User: A phenylalanine lies amid the helices that form this site on the ribonuclease VapC from Cyanobacteriota.

The target sequence is: MVVDSSGWIEVFTNGVQAERFLALMADESSLVVPAISIFEVFKWVLREHGEAQAIQAAAVMQRGQVVDLDSRLALAAAQLSHALQLPMADSIILATARDRQARLHTMDSDFRGIADVEWIDLIT

The starting nanobody is: QVQLQESGGGLVQPGGSLRLSCAASGRISRLSTMGWFRQAPGKGREFVASINVAFGITDYTDSVKGRFTISRDNAKNTMYLQMNNLKPEDTATYYCARTEKIALNLPLGDVDHWGQGTQVTVSS

How do they meet?

Advisor: Every structure and outcome here is a computed prediction, with no laboratory measurement behind it. Numbering runs sequentially along each chain, not by an antibody scheme.

That phenylalanine is the target's F12, contacted by the binder's F55 and I57 in CDR2 and L104 in CDR3. In CDR1, R30 and L31 rest on the target's L22 and E19. Replacements always refer to the binder and are judged against the incumbent, the best design so far.

User: Is R30->H + D59->N + L104->P predicted to strengthen or weaken binding?

Advisor: To weaken it greatly. No reliable pose emerges. Proline may distort CDR3 where L104 meets the target's F12, V45 and H49, though the other replacements could contribute.

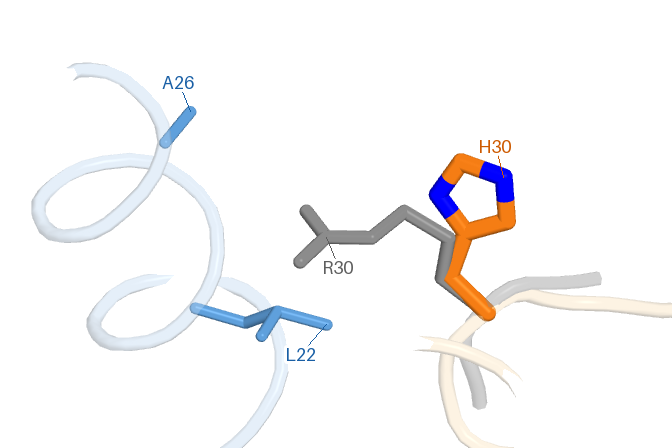
R30->H overlaid on the incumbent's pose near L22 and A26, with the old side chain gray, the new orange and target residues blue. Only one of the repeated predictions is pictured each time, with dashes for its possible hydrogen bonds; only those that persist from model to model count as bonds in the text.

User: Would you expect I57->L + E100->D + I102->V to loosen the hold?

Advisor: Yes, the predicted hold loosens sharply. L57 keeps the same partners and D100 remains peripheral. V102 loses I102's packing on the target's V11 and backbone hydrogen bond to N14, which may matter, though valine alone cannot be blamed.

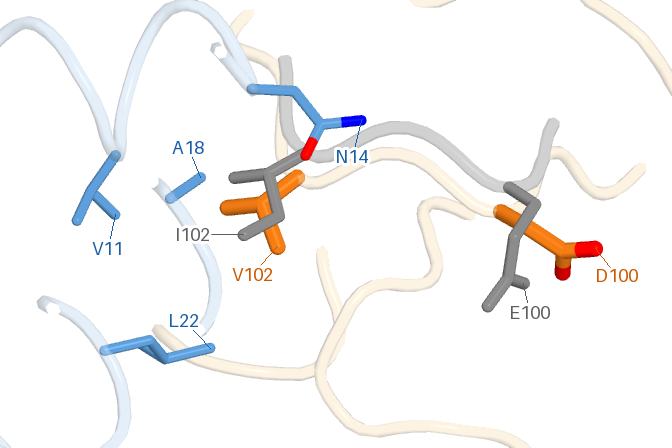
I102->V and E100->D with target V11, N14, A18 and L22.

User: In which direction does F55->I + I57->V + A103->P push predicted binding?

Advisor: Steeply downward, leaving the pose uncertain. F55 and I57 together cover the target's V11, F12, L22, Q56 and V60, and shrinking both plausibly underfills this largely hydrophobic patch.

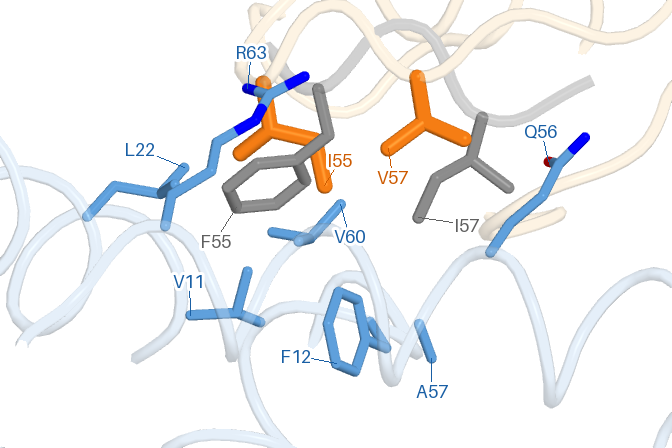
F55->I and I57->V with target F12, L22 and V60.

User: Is predicted binding preserved, improved or reduced following A54->F + L104->I + N105->V?

Advisor: Greatly reduced. F54 still touches the target's L22, but F55 no longer does. I104 misses the target's V45, and I102 leaves V11. Gains, including V105 against H49 and Q53 and an R30 salt bridge to E19, apparently cannot compensate.

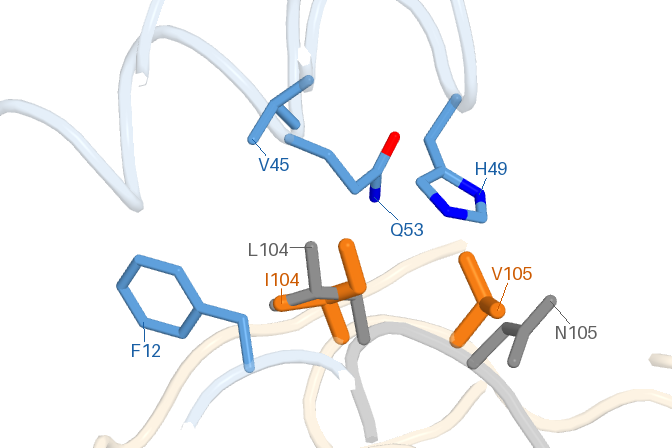
L104->I and N105->V with target F12, V45, H49 and Q53.

User: Should R30->F + L31->E + I102->F strengthen or weaken binding?

Advisor: It is predicted to weaken it badly, with no dependable pose. Glutamate at 31 may repel the target's E19, and phenylalanine at 102 may crowd V11 and N14.

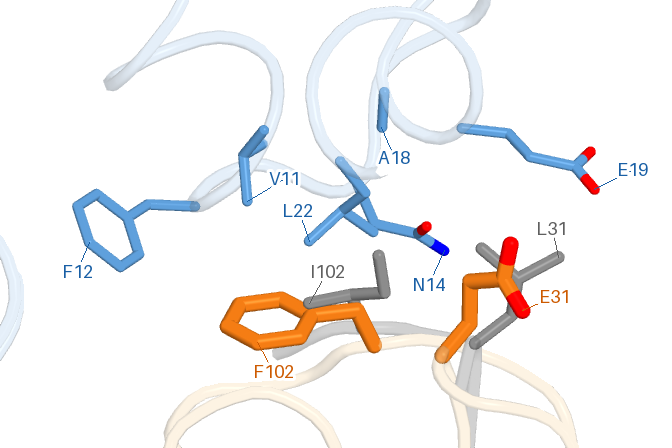
I102->F and L31->E with target V11, N14 and E19.

User: Would L31->H + F55->I + D59->H loosen the hold?

Advisor: Yes, considerably in the prediction, and the pose is unresolved. F55's ring is gone again, while contacts with the target's E19 and Q53 are also put at risk.

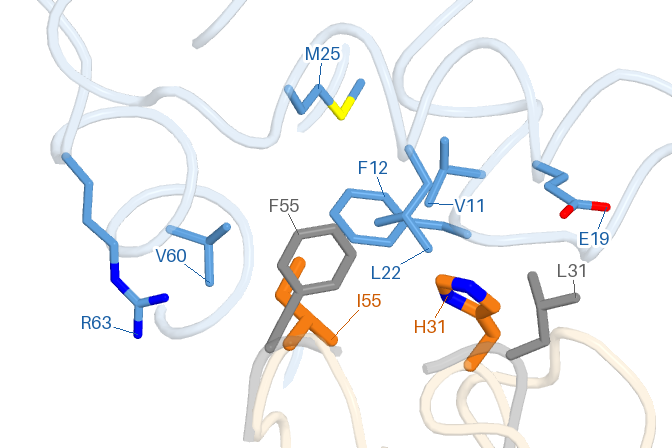
F55->I and L31->H overlaid on the incumbent's pose near target F12, E19 and L22.

User: Which way does T99->S + K101->R + G109->E push binding?

Advisor: Upward in the prediction, making this the incumbent. R101 lies against the target's N14 as lysine did, and positions 99 and 109 make no lasting contact before or after, so these contacts do not explain the gain.

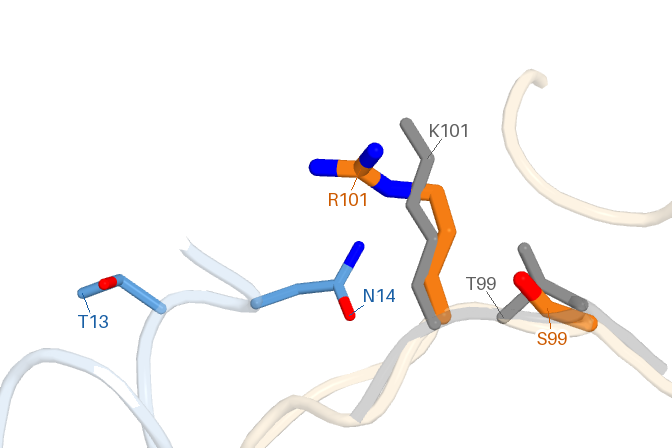
K101->R and T99->S with target T13 and N14.

User: Is binding preserved, improved or reduced after R30->E + F55->I + G56->L + D59->T?

Advisor: Predicted binding is much reduced, without a credible pose. The incumbent's F55 also makes a backbone hydrogen bond to the target's R63, and replacing its flexible glycine neighbor could strain that turn. D59's hydrogen bond to Q53 may suffer too.

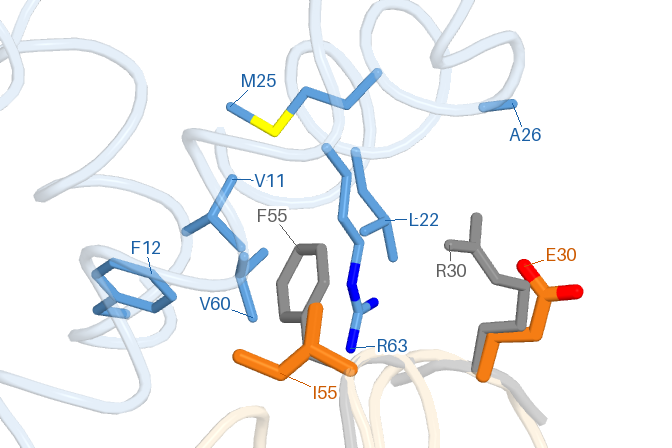
F55->I and R30->E overlaid on the incumbent's pose near target F12, L22 and R63.

User: Does L31->P + A54->L + D59->E + L104->F strengthen or weaken predicted binding?

Advisor: It weakens it severely, and no pose is trustworthy. Larger side chains may fit poorly where A54 meets the target's L22 and L104 meets F12, V45 and H49.

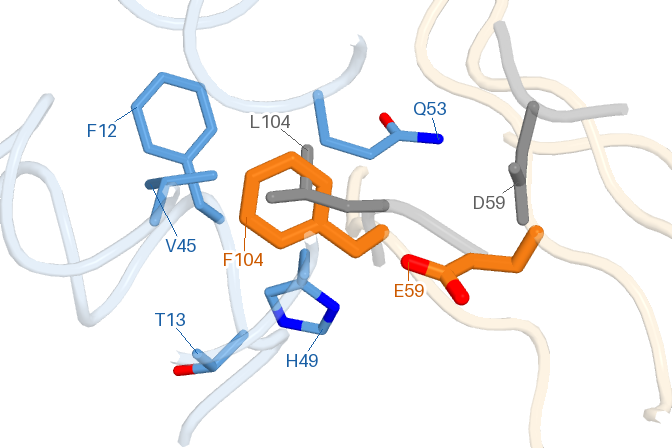
L104->F and D59->E with target F12, V45, H49 and Q53.

User: Would you expect F55->I + G56->S + I57->V + L104->E to loosen the hold?

Advisor: Yes, the modelled hold is far looser and the placement uncertain. The binder's main hydrophobic contacts around the target's F12 all change, and burying glutamate there would probably be costly.

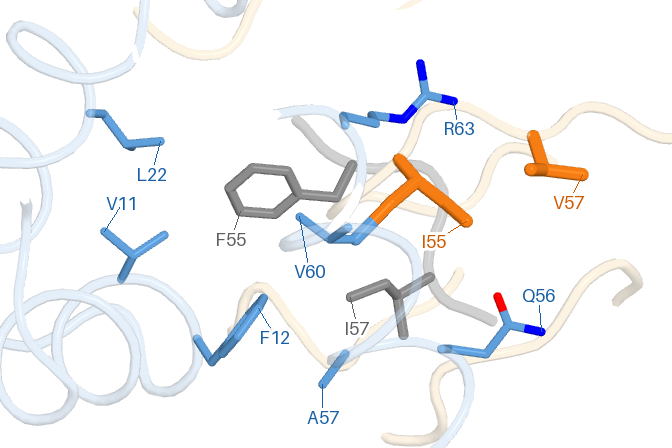
F55->I and I57->V with target V11, F12 and V60.

User: Where does L31->R + N52->T + L106->F push binding?

Advisor: Nowhere; predicted binding stays about level, so the incumbent remains. R31 forms a salt bridge with the target's E19, perhaps offset by positions 31 and 54 losing L22 and I102 losing its packing on N14. Positions 52 and 106 stay clear of the target.

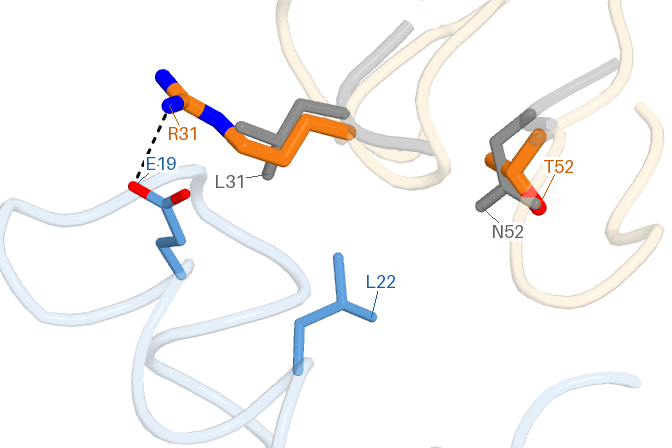
L31->R and N52->T with target E19 and L22.

User: Is binding preserved, improved or reduced with L31->A + F55->L + L104->R?

Advisor: Heavily reduced in the prediction, with no settled pose. Leucine lacks F55's broad, flat face, alanine shortens the reach toward the target's E19, and arginine brings charge toward F12 and V45. Any could contribute.

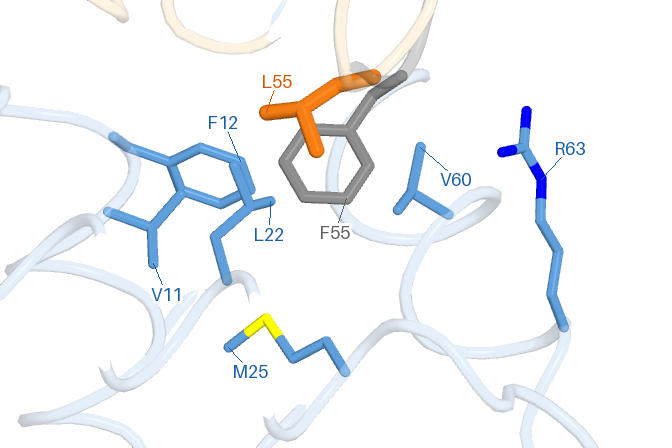
F55->L overlaid on the incumbent's pose near target F12, L22 and V60.

User: Is F55->I + T58->L + R101->K + L104->Y predicted to strengthen or weaken binding?

Advisor: To weaken it substantially, leaving the pose in doubt. Besides the changes around the target's F12, leucine lacks the hydroxyl with which T58 can hydrogen-bond to Q56.

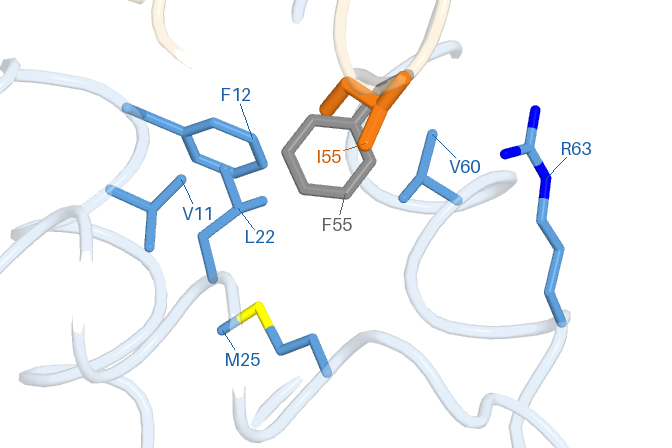
F55->I overlaid on the incumbent's pose near target V11, F12 and M25.

User: Might L31->I + A54->W + I57->L + L104->V loosen the hold?

Advisor: Yes, the predicted loss is large, with no convincing pose. Tryptophan may crowd the target's L22, while valine may fall short of V45.

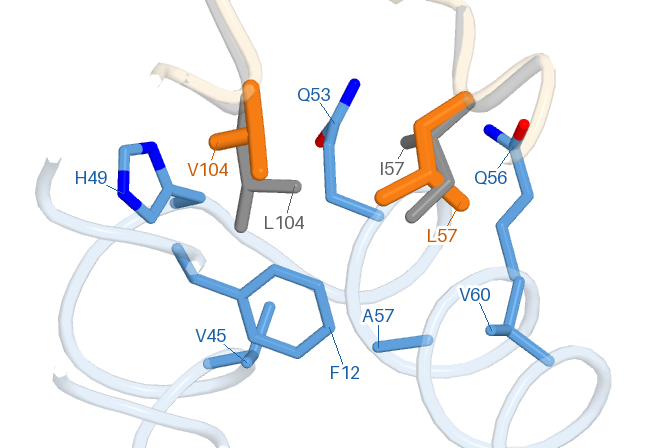
L104->V and I57->L overlaid on the incumbent's pose near target F12, V45 and V60.

User: In which direction does L31->R + I102->V + L106->F + P107->R push binding?

Advisor: Upward, by prediction, and this becomes the incumbent. R31 trades leucine's packing for a salt bridge to the target's E19 and a hydrogen bond to N14. V102 keeps V11, N14 and L22, with less backbone bonding to N14, so valine can fit here. F55 gains M25 and A103 gains T13, though T58 and D59 lose hydrogen bonds to Q53.

Positions 106 and 107 make no lasting contact. Since R31 and F106 appeared earlier without a gain, the combination seems to matter.

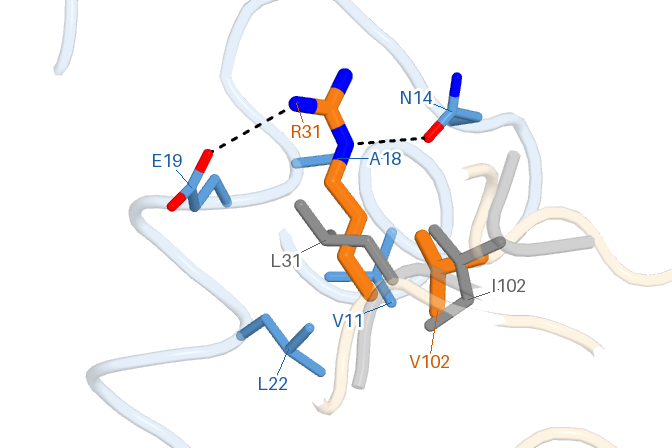
I102->V and L31->R with target V11, N14, E19 and L22.

User: Is binding preserved, improved or reduced following F55->Q + I57->F + L104->S?

Advisor: Predicted binding drops drastically, and no firm pose remains. Polar side chains probably cover the hydrophobic surface around the target's F12 poorly, and a ring at 57 does not rescue the design.

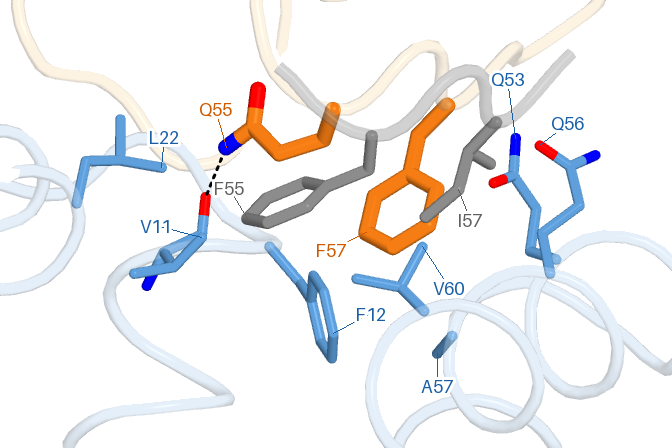
F55->Q and I57->F with target F12, L22, Q56 and V60.

User: Should A54->G + I57->L + D59->P strengthen or weaken binding?

Advisor: It is predicted to weaken it greatly, with an unreliable pose. A54 only grazes the target's L22, but glycine and proline may unsettle the backbone presenting F55 and T58. I57->L is another suspect, never tested alone.

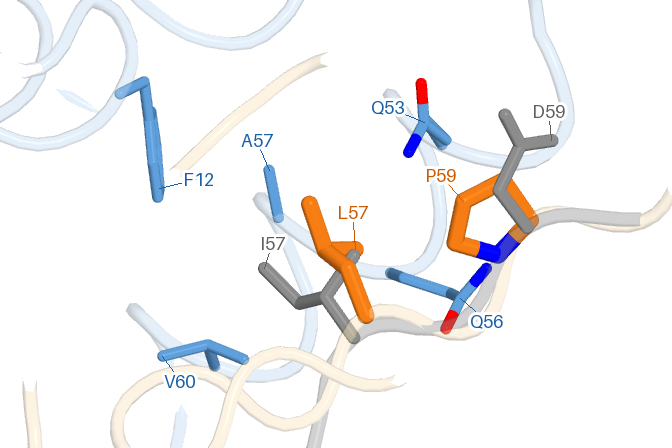
I57->L and D59->P overlaid on the incumbent's pose near target F12, Q53 and V60.

User: Which design comes out best?

Advisor: The one carrying L31->R + T99->S + K101->R + I102->V + L106->F + P107->R + G109->E. It has a confident modelled interface and far better predicted binding than the start.

Its sequence is: QVQLQESGGGLVQPGGSLRLSCAASGRISRRSTMGWFRQAPGKGREFVASINVAFGITDYTDSVKGRFTISRDNAKNTMYLQMNNLKPEDTATYYCARSERVALNFRLEDVDHWGQGTQVTVSS

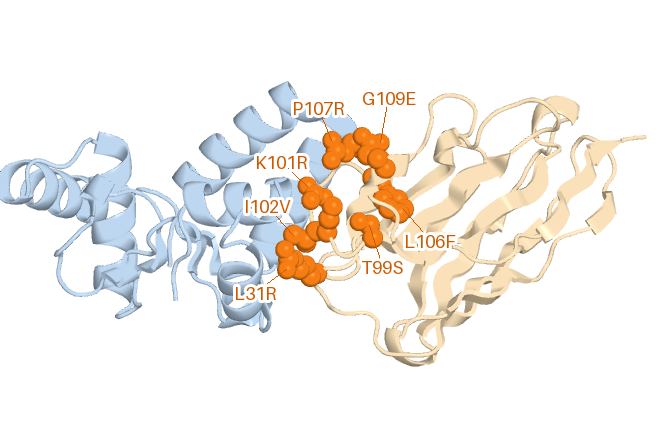
The whole final complex, with the target pale blue, the binder pale orange and changed side chains as orange spheres.

User: What does this target want from a binder?

Advisor: The predictions favor hydrophobic coverage around the target's F12. The binder's aromatic F55 spans W8, V11, F12, L22, M25 and V60, branched I57 meets F12, Q56 and V60, and L104 reaches F12, V45 and H49. Every design replacing any of these fares much worse, although always with other replacements present.

At the rim, they favor positively charged R31 facing the target's E19, R101 and a modest aliphatic residue at 102 beside N14, T58 hydrogen-bonding to Q56, and D59 against Q53. They suggest avoiding bulk at 54 or 102, negative charge near E19, polar side chains on the hydrophobic patch, and proline at contact positions.